# Designing a nanobody against a chytrid rhodanese domain protein

The target was a rhodanese domain-containing protein from Chytriomycetaceae, or possibly one domain of it: MWSSQSAPTLEPEELADWMRDPSKKPNVDYLVVDVRDEDFIGGHISKALNVPSKDFHKDPSSFAAQLAAPKKVVFHCALSQVRGPKAANAYLRDVVAATGSNQQVYVLQGGFTSWQLRYGKDASLTENYDEELWKHNY

The starting binder was a nanobody (VHH) of 113 residues: QVQLQESGGGLVQPGGSLRLSCAASGTIYGLLYMGWYRQAPGKERELVASIFGGSYKKYAESVEGRFTISRDNVKNTLYLQMNSLKPEDTAMYYCRDEEWESWGQGTQVTVSS

Folding the sequences together gives this model.
Amino acid sequence: MWSSQSAPTLEPEELADWMRDPSKKPNVDYLVVDVRDEDFIGGHISKALNVPSKDFHKDPSSFAAQLAAPKKVVFHCALSQVRGPKAANAYLRDVVAATGSNQQVYVLQGGFTSWQLRYGKDASLTENYDEELWKHNY
Amino acid sequence: QVQLQESGGGLVQPGGSLRLSCAASGTIYGLLYMGWYRQAPGKERELVASIFGGSYKKYAESVEGRFTISRDNVKNTLYLQMNSLKPEDTAMYYCRDEEWESWGQGTQVTVSS
Repeated sequence: MWSSQSAPTLEPEELADWMRDPSKKPNVDYLVVDVRDEDFIGGHISKALNVPSKDFHKDPSSFAAQLAAPKKVVFHCALSQVRGPKAANAYLRDVVAATGSNQQVYVLQGGFTSWQLRYGKDASLTENYDEELWKHNY
Repeated sequence: QVQLQESGGGLVQPGGSLRLSCAASGTIYGLLYMGWYRQAPGKERELVASIFGGSYKKYAESVEGRFTISRDNVKNTLYLQMNSLKPEDTAMYYCRDEEWESWGQGTQVTVSS
């Protein structure tokens, strides 16, 4: 049943709440898929999987097995304005709808740029954070 | 939607220099993640240089040390300074906003004696 035309947005605070909830496990209850390309630098959300958007769009369905386990999949890029939503919607169409999956698909609002402002220095939520990159690049 | 317009191309002798400009309109978010690409006749479009934020820059090996990517967020303009140009740099050059996935129409650079 196709009741939604696009993946809804998820607030960064809500994702952080999932990650801090001891009853929720990465790659079981949720998985963050970071589709940044050459701009996959300066840190990433803890345990996120980087699937560069340029690779993902060659064949979105080829990633179905790799992304199948979690109940919720959260896509994002640097700003979540184009690449993140495009990847999420392609996954919804080519994987979730095509296979009848019950997975919920989201776009992280504001992408990593928004995330790092609030959670960059929190080592439990962000890996490999480079504060100097963000301090001078904004 | 972001609109991009390149300028500054032309005909130049080997060893010469050119500065390409890419004027952006349609957004005020700045040029967070931008790239310059080039395409020679019969070849695939290739990344030449990219810039993320203010100072993280990446270059194709073939142009490193000769080309410099930069930007002016006040003018919403991306630049490519091309020095020590070689005949193999001959191509149509495109700027791209990598976040919005927007391309410019291109500016031709021709390096010949």

Residues are numbered sequentially along each chain, without an antibody numbering scheme. All structures and binding effects here are a model's predictions, and none was measured.

The site included a target loop bearing acidic E38 and D39 beside hydrophobic I41, and another bearing L79, Q81 and V82. Helices supplied basic R83 and K86, along with L133, W134 and N137, which led into Y138. At the start, the binder's CDR1 and CDR2 shared the acidic loop, CDR2 also reached W134 and N137, and CDR3 lay mainly against the stretch from L79 to K86. Each trial made a single swap in the running best, initially the starting design.

## Trial 1: Y56W

Binder Y56, in CDR2, rested against target I41. With the larger tryptophan there, predicted affinity was about the same, so the starting design remained the running best.

W56 touched target E38 as well as I41, but binder Y33 lost its hold on E38. The new contact may simply have offset the old ones.

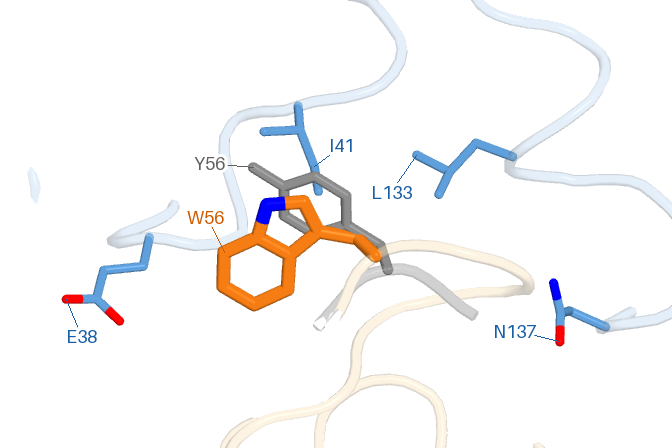
Y56W near target E38, I41, L133 and N137, with the old side chain in gray, the new one in orange and target residues in blue. The close-ups each come from a single predicted structure, whose polar contacts are dashed; a bond that most other predictions lack is treated as absent in the text.

## Trial 2: Y33R

Binder Y33, in CDR1, packed against target E38, D39 and R83 and hydrogen-bonded to the backbone of E38. The arginine variant was predicted to bind worse and was dropped.

The model could not place this binder reliably, so there were no new contacts to interpret. Arginine might seem a natural partner for an acidic loop, but its charge apparently did not make up for the missing ring.

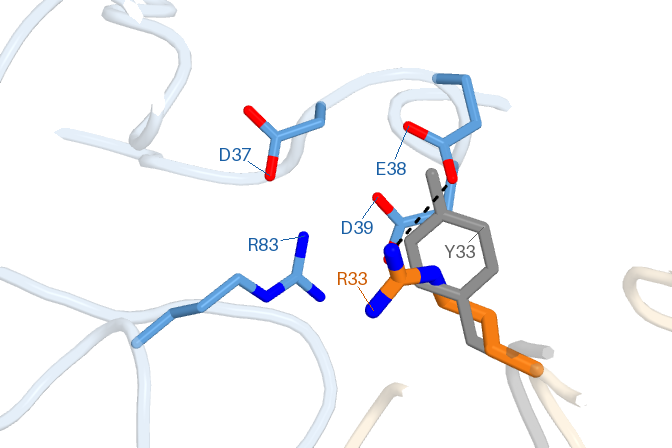
Y33R with target D37, E38, D39 and R83.

## Trial 3: F52E

Binder F52, in CDR2, lay against target D39, I41 and W134. Replacing it with glutamate brought a predicted loss, and the running best stayed as it was.

The docking of this variant was too uncertain to read. A plausible explanation is that a carboxylate made a poor partner for hydrophobic I41 and W134, and added negative charge near D39.

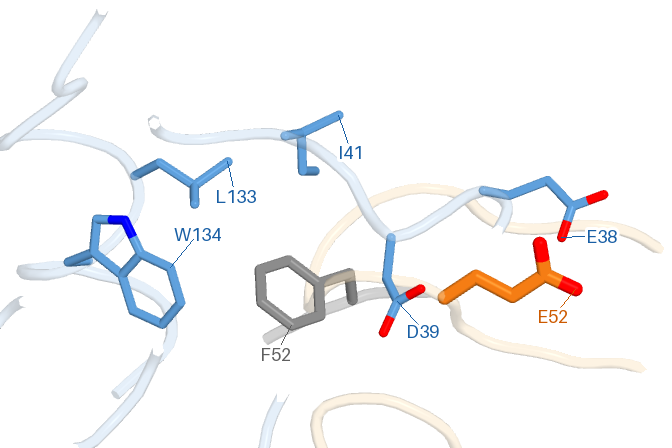
F52E with target E38, D39, I41, L133 and W134.

## Trial 4: Y33F

This swap removed only the hydroxyl from binder Y33, which touched target E38, D39 and R83 and hydrogen-bonded to the E38 backbone. Predicted binding was essentially unchanged, and tyrosine stayed.

F33 kept the packing but not the hydrogen bond, and binder K58 lost its salt bridge to target E38. Since these losses cost so little, the ring probably mattered more than its hydroxyl.

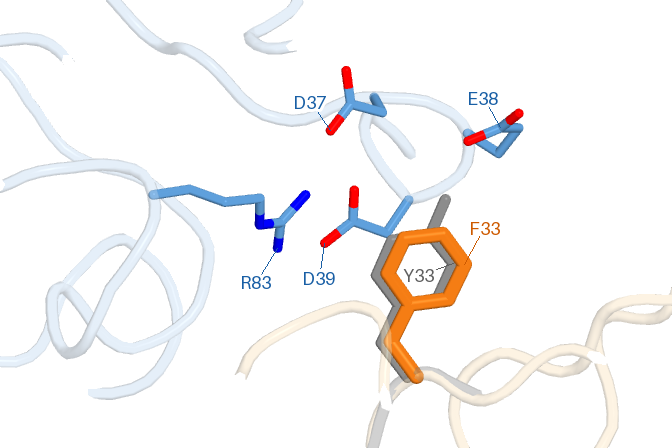
Y33F with target D37, E38, D39 and R83.

## Trial 5: G54K

Binder G54, in CDR2, had no side chain and hydrogen-bonded to target N137 through its backbone. The lysine variant was expected to be a stronger binder and became the running best.

The new lysine packed against N137 and made backbone hydrogen bonds to both its side chain and its main chain. The backbone of binder F52 also bonded to N137, while binder L32 left target L79 and binder K58 lost its salt bridge to E38. The lysine formed no salt bridge, so the benefit likely came from a closer fit around N137 rather than from charge pairing.

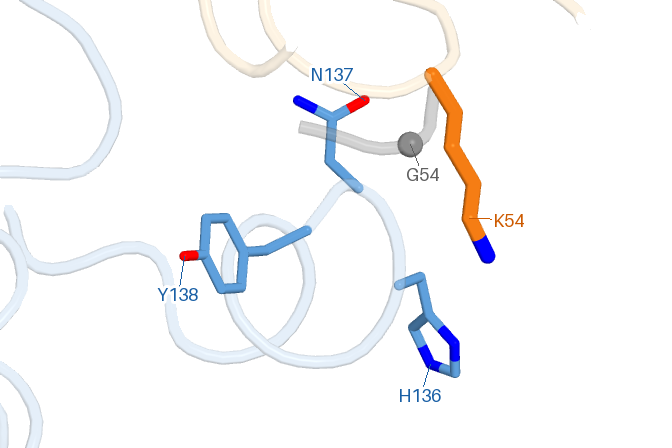
G54K with target H136, N137 and Y138.

## Trial 6: E98P

Binder E98, in CDR3, formed a salt bridge with the target's own K54. With proline in its place, predicted affinity was higher, and the running best now carried G54K/E98P.

P98 packed against target E38 and D39, and its backbone hydrogen-bonded to R83. Elsewhere, binder Y37 bonded to target E38, F52 reached L133, and the Y56 backbone bonded to N137, although Y33 lost its hydrogen bonds to E38. Proline may have helped by stiffening CDR3 and removing a negative charge near the acidic loop. Evidently a modelled salt bridge could be traded away for a better overall fit.

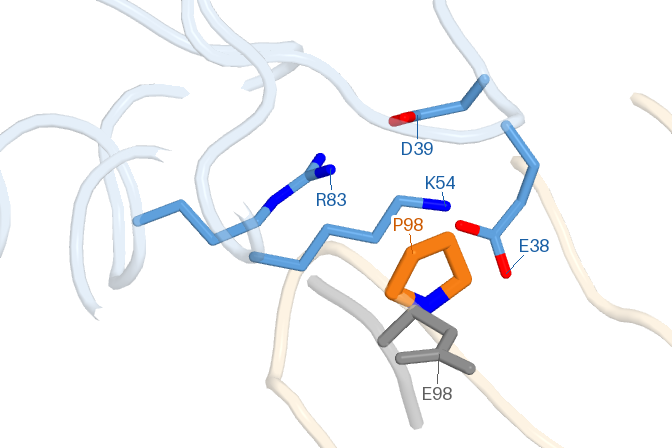
E98P with target E38, D39, K54 and R83.

## Trial 7: G53L

Binder G53, in CDR2, only grazed target N137. Leucine left predicted affinity about level and was not carried forward.

L53 packed against target L133, W134, N137 and Y138. However, binder Y56 lost its backbone bond to N137, P98 left E38, and E99 lost a bond to the V82 backbone. Making room for the side chain seemed to cost about as much as the added packing returned.

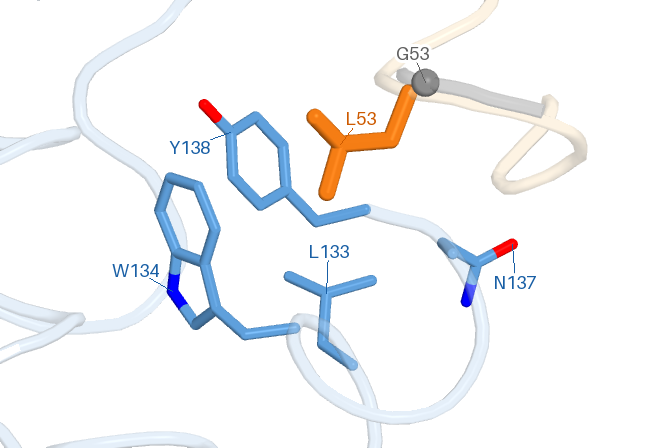
G53L with target L133, W134, N137 and Y138.

## Trial 8: W100H

Binder W100, in CDR3, leaned on target Q81 and V82. The smaller, more polar histidine gave a predicted gain, making G54K/E98P/W100H the running best.

H100 itself only brushed V82. Binder Y29 now packed against Q81 and V82, and binder R96 against target E38, while E99 lost hydrogen bonds to the backbone of target A78, L79 and Q81. The benefit was probably indirect: a smaller ring may have let CDR1 settle onto the surface that tryptophan had covered.

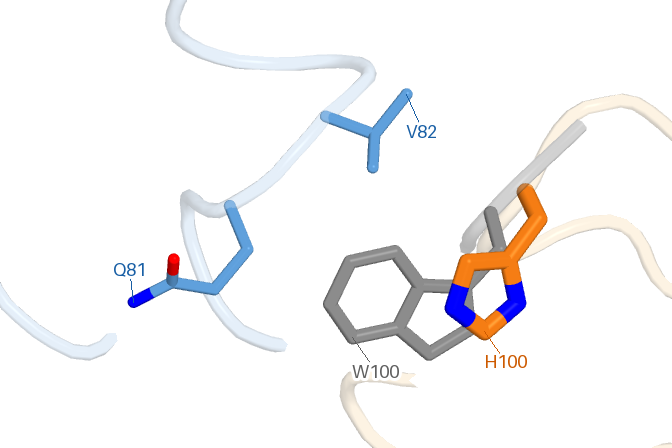
W100H with target Q81 and V82.

## Trial 9: F52L

By now, binder F52 sat against target I41, L133, W134 and N137. The leucine variant was predicted to bind far worse and was set aside.

L52 still touched I41 and L133 but no longer packed on W134 or N137. Like the earlier glutamate, leucine lacked a broad, flat ring, which suggested that this patch needed the right size and shape as well as hydrophobicity.

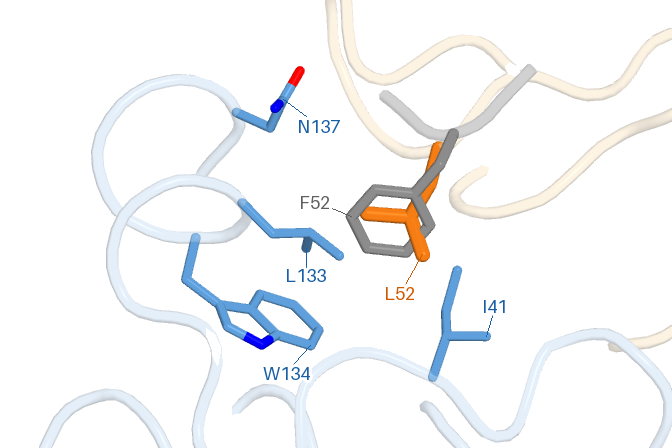
F52L with target I41, L133, W134 and N137.

## Trial 10: G53N

Asparagine replaced binder G53, whose only contact was a light touch on target N137. The result was a large predicted loss, so glycine stayed.

N53 made only faint contact with target L133 and Y138. Meanwhile binder Y29 lost its packing on V82, L32 on W134, and F52 on N137. The side chain appeared to disturb the surrounding fit without the compensating packing that leucine had supplied.

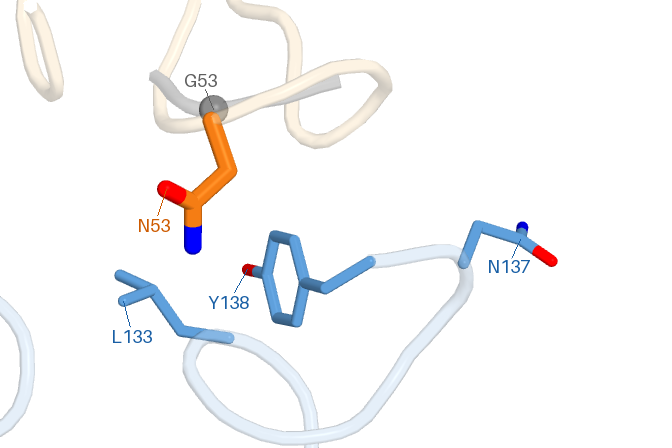
G53N with target L133, N137 and Y138.

## Trial 11: G53Y

The same binder glycine, just within reach of target N137, was next swapped for tyrosine. Predicted affinity was much lower, and the swap was discarded.

Y53 packed against N137, but binder K54 lost its backbone bond to that residue, L32 left target W134, and E101 lost its packing on K86. Every side chain tried here had displaced other contacts, so glycine probably allowed the closest undisturbed approach. Only leucine broke even, and it was tested before W100H.

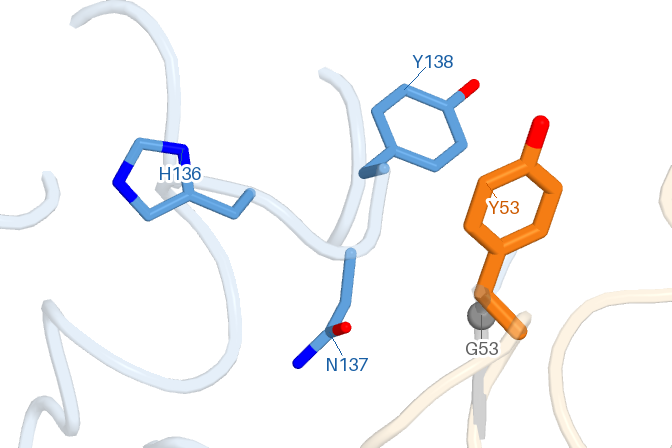
G53Y with target H136, N137 and Y138.

## Trial 12: Y33R

Arginine was tried again at binder position 33, where tyrosine now packed against target E38, D39 and I41. This variant was expected to be a much weaker binder, and the running best was unchanged.

This time the contacts could be read. R33 touched the same target residues and hydrogen-bonded to the E38 backbone, but formed no salt bridge. Binder L32 shifted from target W134 and Y138 to L79, and Y29 left V82. The aromatic ring may therefore have helped position the rest of CDR1 in a way that flexible arginine could not.

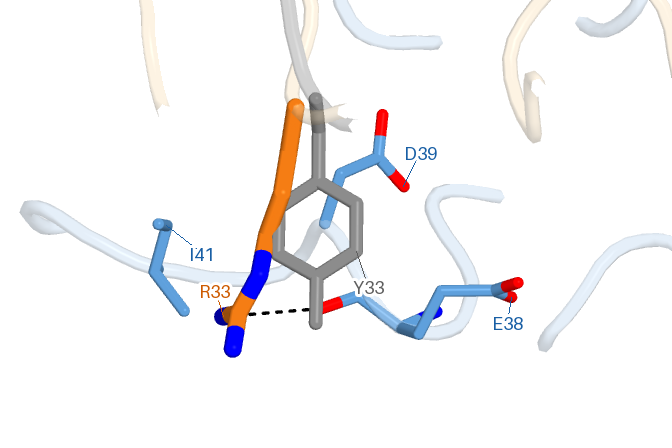
Y33R with target E38, D39 and I41.

## Trial 13: F52M

Methionine replaced binder F52 on the patch formed by target I41, L133, W134 and N137. The design was predicted to bind worse, and phenylalanine was retained.

M52 reached I41, L133 and W134 but did not pack on N137, and binder Y56 lost its backbone bond to N137. The predicted loss was smaller than with leucine, perhaps because the longer chain still reached W134. None of the replacements tried here matched the ring.

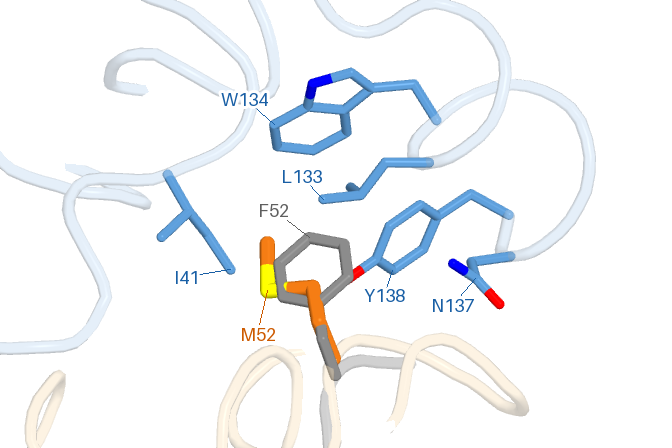
F52M with target I41, L133, W134, N137 and Y138.

## Trial 14: H100I

Binder H100 made only glancing contact with target V82. Swapping it for isoleucine produced a large predicted loss, so histidine remained.

I100 had no consistent contact with the target. Binder Y29 left V82, and in CDR2, S55 and Y56 lost hydrogen bonds to target N137. Being smaller than tryptophan was thus not enough. Branched isoleucine may have reshaped CDR3, but the contacts did not explain why histidine was so strongly preferred.

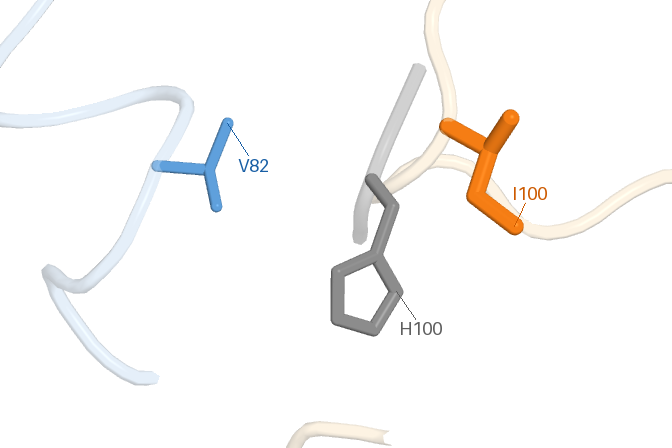
H100I with target V82.

## Trial 15: R96K

Binder R96, at the base of CDR3, packed against target E38 and formed a salt bridge with it. With lysine, which kept the positive charge, predicted affinity fell sharply, and arginine stayed.

K96 failed to hold any lasting target contact. Binder Y37 also lost its hydrogen bond to E38, Y33 left I41, and Y29 left V82. Arginine's longer reach and flat guanidinium group were likely needed to engage E38 and steady the neighbouring contacts.

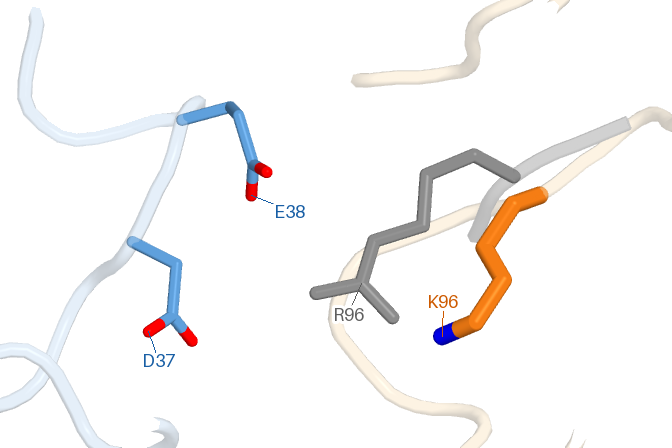
R96K with target D37 and E38.

## Trial 16: Y33D

Aspartate replaced binder Y33, which lay across target E38, D39 and I41. The variant was predicted to bind far worse and was not kept.

D33 packed against and hydrogen-bonded to target Y138, but sat close to the like charge of D39. Binder F52 moved onto E38 and D39, while L32 left W134 and Y138. Repulsion may have contributed, but since arginine also fared poorly and phenylalanine was tolerated, loss of the ring was the likelier common cause.

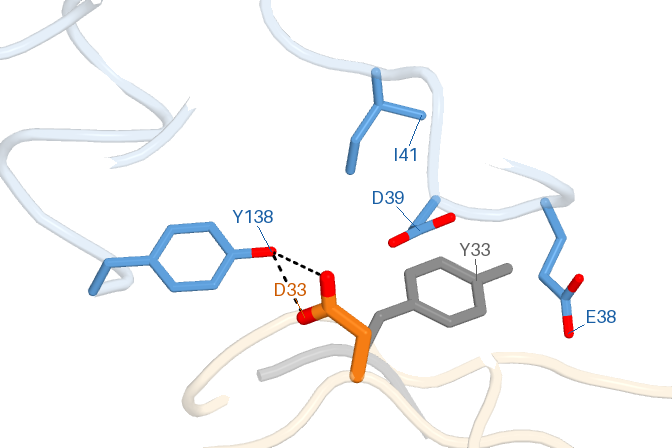
Y33D with target E38, D39, I41 and Y138.

## The final design

The best design overall carried G54K/E98P/W100H. It was predicted to bind far better than the starting nanobody, and its interface was modelled with confidence.

Its sequence was: QVQLQESGGGLVQPGGSLRLSCAASGTIYGLLYMGWYRQAPGKERELVASIFGKSYKKYAESVEGRFTISRDNVKNTLYLQMNSLKPEDTAMYYCRDPEHESWGQGTQVTVSS

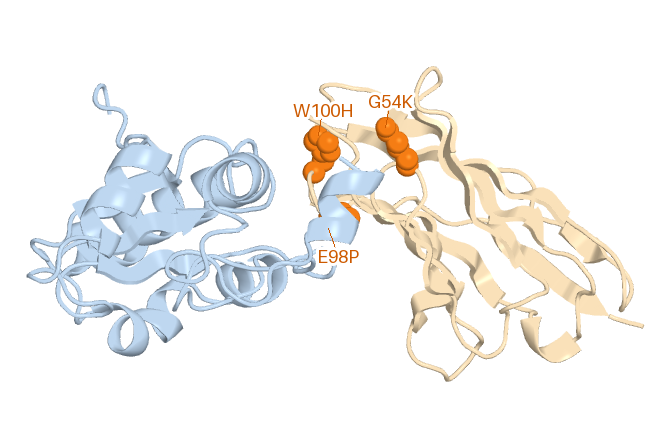
The final complex, with the target in pale blue, the binder in pale orange and the side chains that differ from the start as orange spheres.

## What the predictions favored against this target

Aromatic rings at binder positions 33 and 52 appeared to anchor the interface. Position 33 covered target E38, D39 and I41, and accepted phenylalanine when it was tried in the starting design. F52 covered target I41, L133, W134 and N137. The predictions argued against charged residues at either position, and against leucine or methionine at 52.

Around target N137, they favored lysine over glycine at binder position 54, within a CDR2 that bonded to N137 largely through its backbone. Position 53 was best left as glycine: leucine added nothing, and asparagine and tyrosine were swaps to avoid.

In CDR3, they favored arginine over lysine at 96 to pair with target E38, and proline over glutamate at 98, against the acidic loop. At 100, histidine was preferred to tryptophan and isoleucine, possibly because it let binder Y29 rest on target Q81 and V82. Binder E99 and E101 formed salt bridges with target R83 and K86, though neither was varied. Throughout, the predictions tended to reward side chains that let the neighbouring loops sit well, even when they touched little of the target themselves.